# Reading an antibody interface with an anti-sigma factor

The target is an anti-sigma factor from Bacteroidota, possibly a single domain of the protein.

Target sequence: MKEDYIYIIEEYLNNNLSSNERTKVEQLLKTDKDFSNKLYLTKDLNEKLSNRKTREFYLNLKKMSQT

The starting antibody Fv: VH: EVQLVESGGGLVQPGGSLRLSCAASGFTINNYWIHWVRQAPGKGLEWIGEIIPDKDKINVHEKFKDRFTISVDKAKNSAYLQMNSLRAEDTAVYYCTRSGGGIALRGALDVWGQGTLVTVSS VL: DIQLTQSPSSLSASVGDRVTITCRASESIEKIIIDLLQWYQQKPGKAPKLLIYAADHLQSGVPSRFSGSGSGTDFTLTISSLQPEDFATYYCQQSYSGITFGQGTKLEIK

Predicted complex (target, then binder):
Amino acid sequence: MKEDYIYIIEEYLNNNLSSNERTKVEQLLKTDKDFSNKLYLTKDLNEKLSNRKTREFYLNLKKMSQT
Amino acid sequence: EVQLVESGGGLVQPGGSLRLSCAASGFTINNYWIHWVRQAPGKGLEWIGEIIPDKDKINVHEKFKDRFTISVDKAKNSAYLQMNSLRAEDTAVYYCTRSGGGIALRGALDVWGQGTLVTVSS
Amino acid sequence: DIQLTQSPSSLSASVGDRVTITCRASESIEKIIIDLLQWYQQKPGKAPKLLIYAADHLQSGVPSRFSGSGSGTDFTLTISSLQPEDFATYYCQQSYSGITFGQGTKLEIK
């Protein structure tokens, strides 16, 4: 379940969902607090990791979710 | 090139046993789920079971649990279907096929072997 | 097991026709927001070929005249302009709970 949420969130943030799936995610964001909190956290972490990645590239061979 | 190749089919008497092999090339089977699916002549597709090599987990449909087992040899990049106590109704083309494990790719059988024929006849 | 019922069991159509095939599941096959429904094409003597996964995602290398739609229990495969090479049997398949296939739809081209 939680691993499945992470997959869906990453596909949403990367614009990889179908139009129907994107609509379902946007409704889920309104009705499922845990899902919305995970999406917000993932988005925030991705933004901060990308910024630090520019400055601290060498440390982070873990491409934990680099784009 | 991503490929699956089945082998080991043939003619077998009722009550006999047969071991089918599924050799993978162009990808590492540990990163995918491997499935066995059969098709009797002129009939539809029937799922037998799956192996999830990364988790050492095997799921065989209740219909086959007592007679069929699935295994993997990671070193040979191969999966196997052991069939015991064979019956005439087990006559079919047997396919191995793969899927990813993620929610959207789970059970999406994107690469199939050519199939191997098993004939169970007196 | 989740049962999948395809309709029709067979049909004949002409090159250029729009063809629809339906698949009904005995219970919902939606997990979170993803419908776990696939479509396959199988030609005589050949292994099945994946066309559509997750109800409406087109598999790489599959012509864009193929599309999937539906959600929950009711799904449709559409071929927008039938080609001679589309003569085949089509199967739906669910992966929500184990794997089951529909009984197949044989498409004959006039």

The site is mostly helical, comprising D4, Y5, Y7, I8, E10, E11, N20, E21, K24, V25 and L28, plus loop residues N16, L17 and S18. Binder residues carry H: or L: for the heavy or light chain, while target residues have no prefix. Numbering is sequential along each chain.

All structures and binding effects here are computed predictions, not laboratory measurements. Each design is compared with the reference, the best design so far.

## 1. L:A54M and L:H57N

With L:A54M and L:H57N in CDR-L2, the binder is predicted to hold the target more loosely. Originally, L:A54 grazes E21, while L:H57 lies against it and forms a hydrogen bond. The variant has no reliable pose, so its contacts are unknown. Methionine may crowd the site, or asparagine may replace the ring poorly. Neither change is kept.

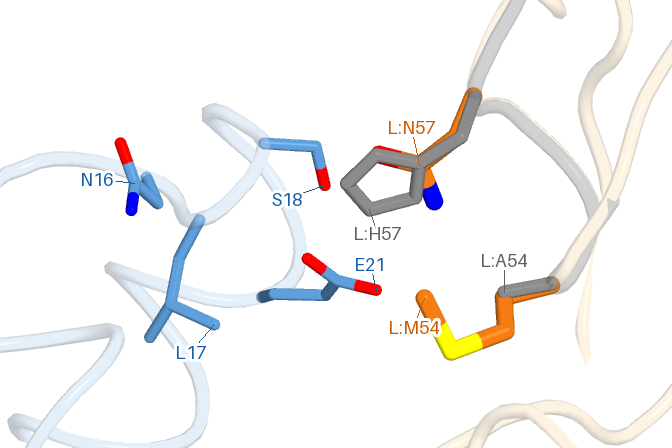
L:A54M and L:H57N, overlaid on the earlier pose near L17, S18 and E21, with old side chains gray, new ones orange and target residues blue. Dashes in these pictures mark polar contacts in a single prediction; only those that persist from model to model count as bonds in the text.

## 2. L:D35Y

Per the model, L:D35Y probably impairs recognition. The CDR-L1 aspartate forms a salt bridge with K24, which neutral tyrosine cannot do. That loss is a plausible cause, though the variant's pose is too uncertain to confirm it. Aspartate stays.

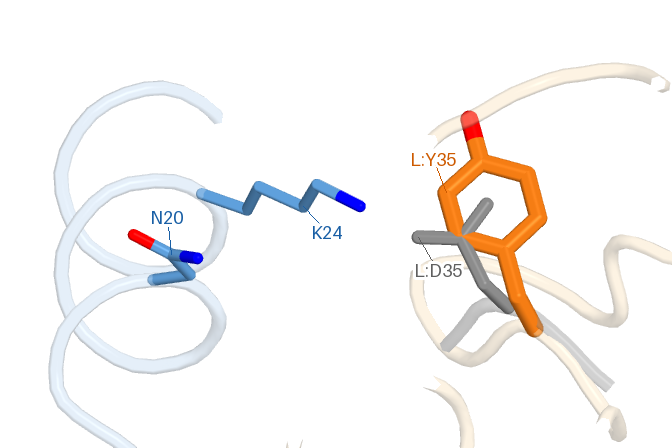
L:D35Y with N20 and K24.

## 3. H:A104L

Against the reference, H:A104L is predicted to be far better. In CDR-H3, alanine rests against Y7, whereas leucine only brushes E11 and E21. Elsewhere, L:H57 gains contact with L17. The larger side chain may reseat the interface, but these modest shifts do not explain so large a gain. This design becomes the reference.

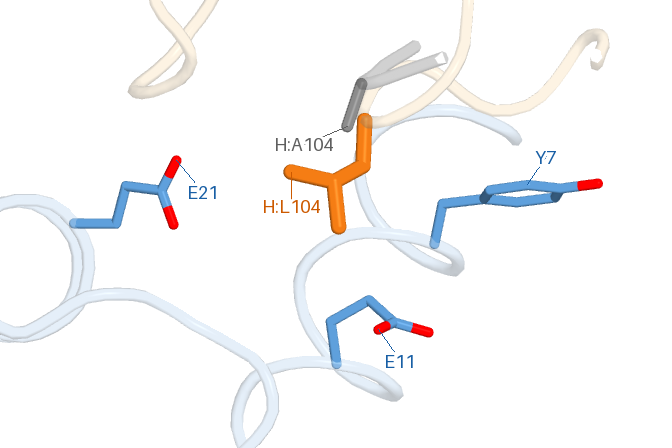
H:A104L with Y7, E11 and E21.

## 4. L:I33V

With L:I33V, predicted binding is about as tight as before. The shorter CDR-L1 side chain keeps I8, K24 and V25 but lets go of E21. H:L104 gains L17, while H:I103 loses D4 and L:I34 loses I8. Valine apparently covers enough of this hydrophobic patch, but the reference stands.

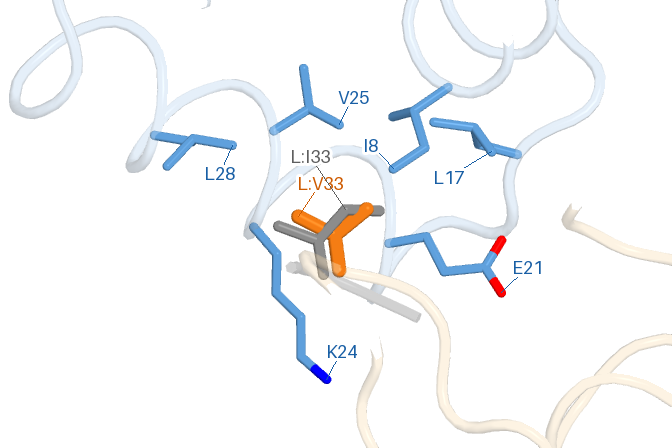
L:I33V with I8, E21, K24 and V25.

## 5. H:L105R and L:I33V

Together, H:L105R and L:I33V probably enhance recognition in the model. L:V33 again retains I8, K24 and V25 without E21. In CDR-H3, H:L105 has no steady contact, and arginine only skims Q66 and T67. Since valine alone makes little difference, arginine is the likely contributor, though its contacts hardly show why. Both changes enter the reference.

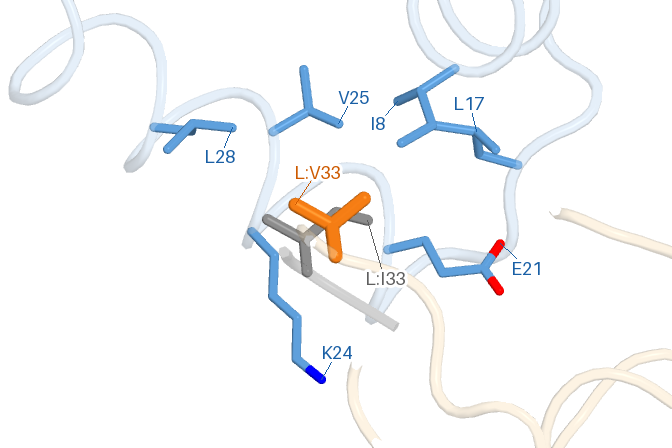
L:I33V with I8, K24, V25 and L28.

## 6. H:G102A

H:G102A is computed to be roughly equivalent to the reference. This CDR-H3 glycine grazes Y7, M64 and S65. Alanine's methyl group settles against Y7, but H:L104 loses a contact it makes with E11 in the reference. The effects may cancel, and glycine stays.

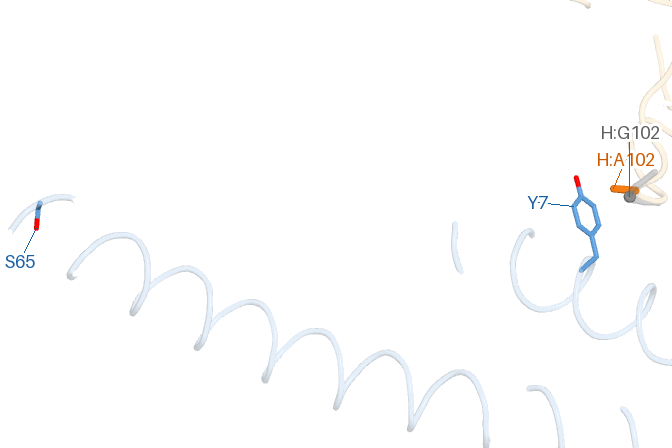
H:G102A with Y7 and S65.

## 7. L:I32V

With L:I32V, the binder is expected to bind much like the reference. In CDR-L1, isoleucine touches M1, D4, Y5 and I8, and valine keeps all but D4. H:L104 picks up N16 and L17, while H:I103 loses D4 and L:V33 loses I8. A smaller branched side chain seems adequate, but it is not adopted.

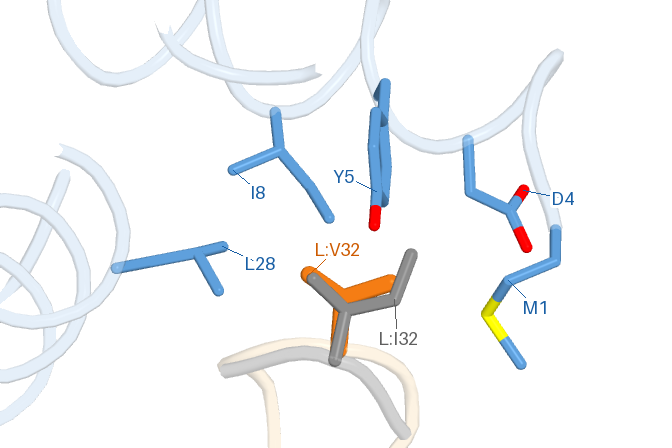
L:I32V with M1, D4, Y5 and I8.

## 8. L:D56W

The model suggests that L:D56W severely impairs recognition. The CDR-L2 aspartate hydrogen-bonds to S18, although it sits near the like-charged E21. Tryptophan removes that repulsion and lies against S18 and N20, but the hydrogen bond disappears, as does contact between L:H57 and S18. This polar edge probably suits a small hydrogen-bond acceptor better than a bulky ring. Aspartate stays.

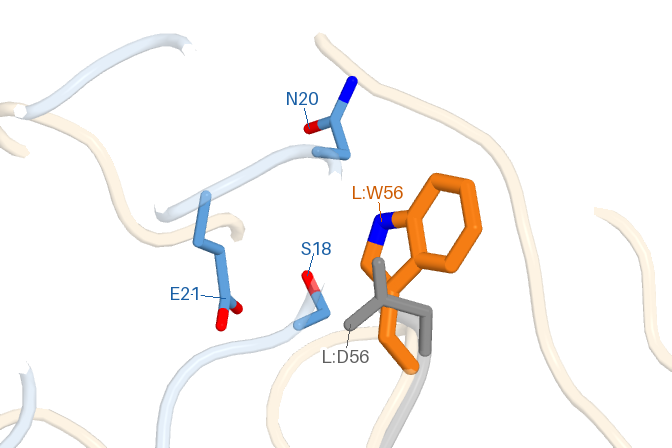
L:D56W with S18, N20 and E21.

## 9. H:G102M

H:G102M comes out about level with the reference in the prediction. Methionine leans on Y7, which glycine only grazes, while H:L104 loses E11 and L:I32 loses M1. As with alanine, added nonpolar contact brings no net benefit, and the change is dropped.

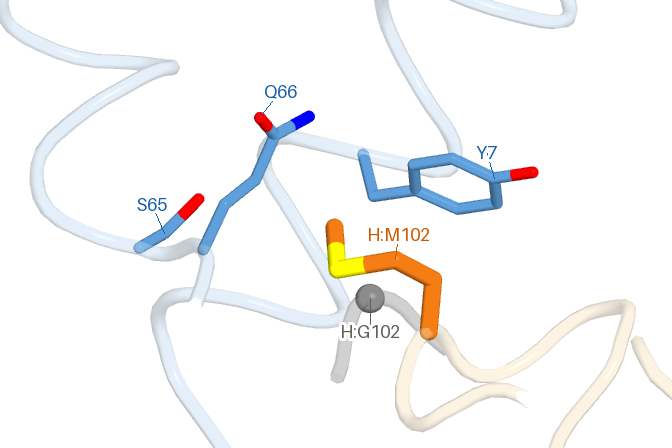
H:G102M with Y7, S65 and Q66.

## 10. H:G102R

With H:G102R, the binder is predicted to bind more tightly. Arginine also turns glycine's glancing contact with Y7 into a steady one, this time without losses elsewhere. Alanine and methionine reach Y7 too, so that contact alone cannot explain the gain. Positive charge near E10 and E11 may help, although no salt bridge appears. This becomes the reference.

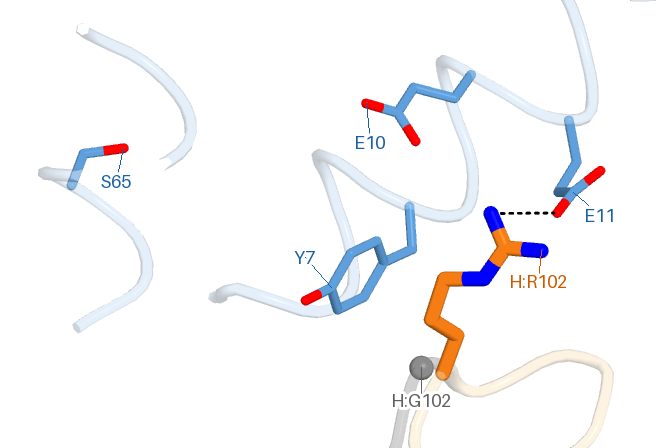
H:G102R with Y7, E10 and E11.

## 11. H:L109M

Per the model, H:L109M probably leaves recognition intact. Neither side chain at this CDR-H3 position contacts the target steadily, so exchanging similar hydrophobic groups plausibly matters little. Leucine stays.

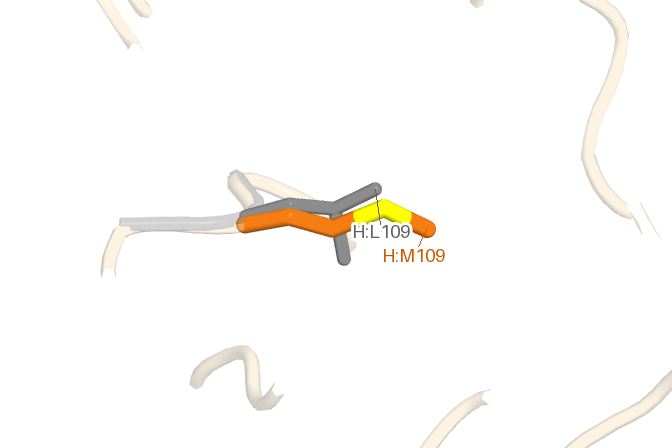
H:L109M, with no target residue close enough to draw.

## 12. L:K31R and L:I32V

The pair L:K31R and L:I32V is computed to be about equal to the reference. Arginine preserves lysine's salt bridge with D4 and adds close contact, while valine keeps Y5 and I8 but loses D4. H:I103 replaces H:R102 against Y7, and H:L104 gains N16 and L17. However, H:R106 loses its D4 salt bridge and L:E30 its packing with K24. Gains and losses seem to balance, and neither change is kept.

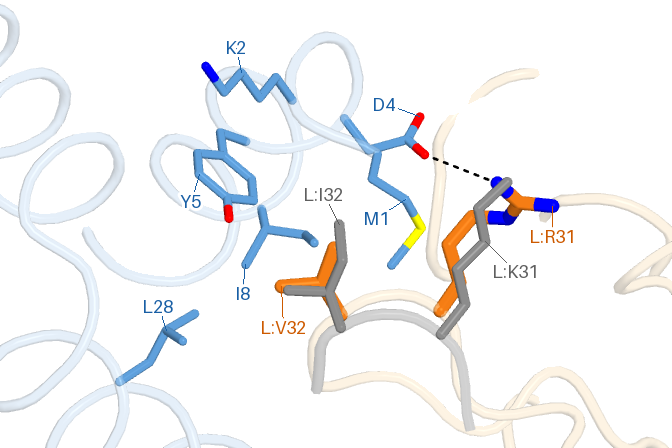
L:K31R and L:I32V with D4, Y5 and I8.

## 13. H:R102G and H:I103V

With H:R102G and H:I103V, binding is predicted to loosen. Glycine gives up arginine's steady contact with Y7, and valine keeps I8 but no longer reaches D4. Undoing the helpful arginine could account for the decline, so valine's own effect is unresolved. The reference stands.

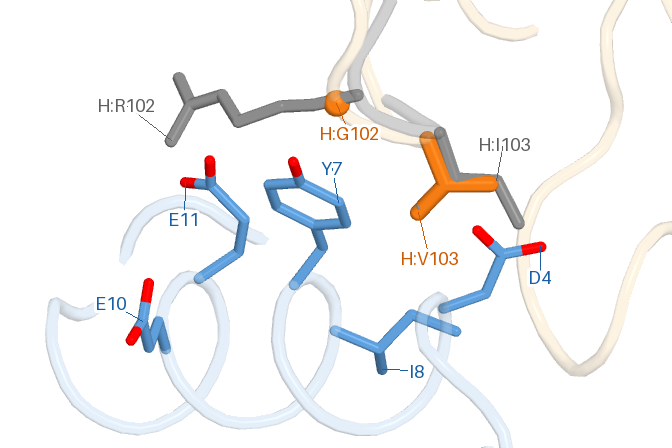
H:R102G and H:I103V with D4, Y7 and I8.

## 14. L:Y96R

In the model, L:Y96R probably has little effect on recognition. Neither side chain at this CDR-L3 position engages the target steadily. H:I103 and H:L104 gain Y7, while H:L104 loses E11. Extra positive charge evidently does not help everywhere, and tyrosine stays.

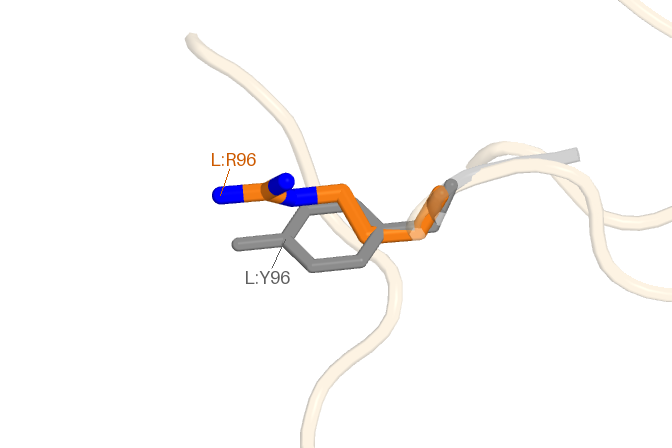
L:Y96R, with no target residue close enough to draw.

## 15. H:L104P and L:I32F

Against the reference, H:L104P with L:I32F is predicted to be far worse. Proline keeps leucine's contact with E11 but may constrain CDR-H3. Phenylalanine keeps D4 and Y5 but loses I8, suggesting a poorer fit than isoleucine or valine. Either change could be responsible, and both are discarded.

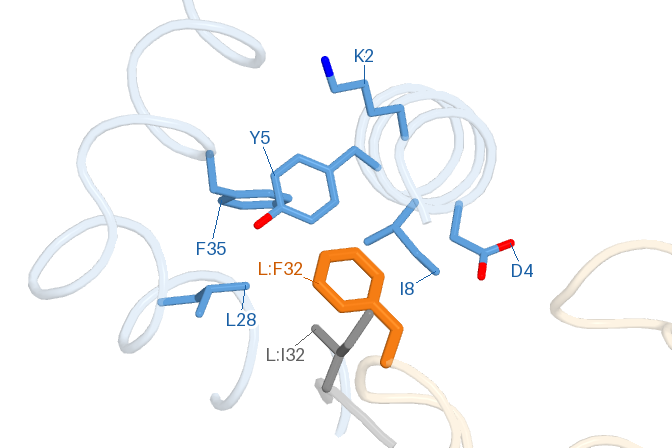
L:I32F with D4, Y5 and I8.

## What the target wants

The best is design 10, carrying H:G102R, H:A104L, H:L105R and L:I33V. It is predicted to bind far better than the starting antibody, with a confidently modelled interface.

Final sequence: VH: EVQLVESGGGLVQPGGSLRLSCAASGFTINNYWIHWVRQAPGKGLEWIGEIIPDKDKINVHEKFKDRFTISVDKAKNSAYLQMNSLRAEDTAVYYCTRSGGRILRRGALDVWGQGTLVTVSS VL: DIQLTQSPSSLSASVGDRVTITCRASESIEKIVIDLLQWYQQKPGKAPKLLIYAADHLQSGVPSRFSGSGSGTDFTLTISSLQPEDFATYYCQQSYSGITFGQGTKLEIK

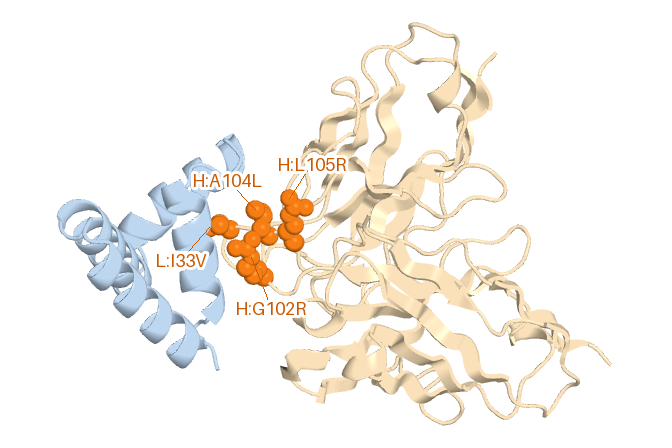
The final complex, with the target pale blue, the binder pale orange and side chains that differ from the start as orange spheres.

The predictions favor branched hydrophobic side chains around I8: H:I103, L:I32, L:V33 and L:I34, with isoleucine and valine both tolerated at L:32 and L:33. Complementary charges flank this patch, with H:R106 and L:K31 pairing with D4, and L:E30 and L:D35 with K24. Hydrogen bonds join L:D56 to S18, L:H57 to E21 and framework residue L:S71 to K24.

In CDR-H3, the predictions favor leucine at H:104 beside E11, arginine at H:102 against Y7, and probably arginine at H:105. They argue against replacing L:D35 or L:D56 with large aromatics. The pairs L:A54M with L:H57N and H:L104P with L:I32F are also best avoided, although their individual effects remain unknown.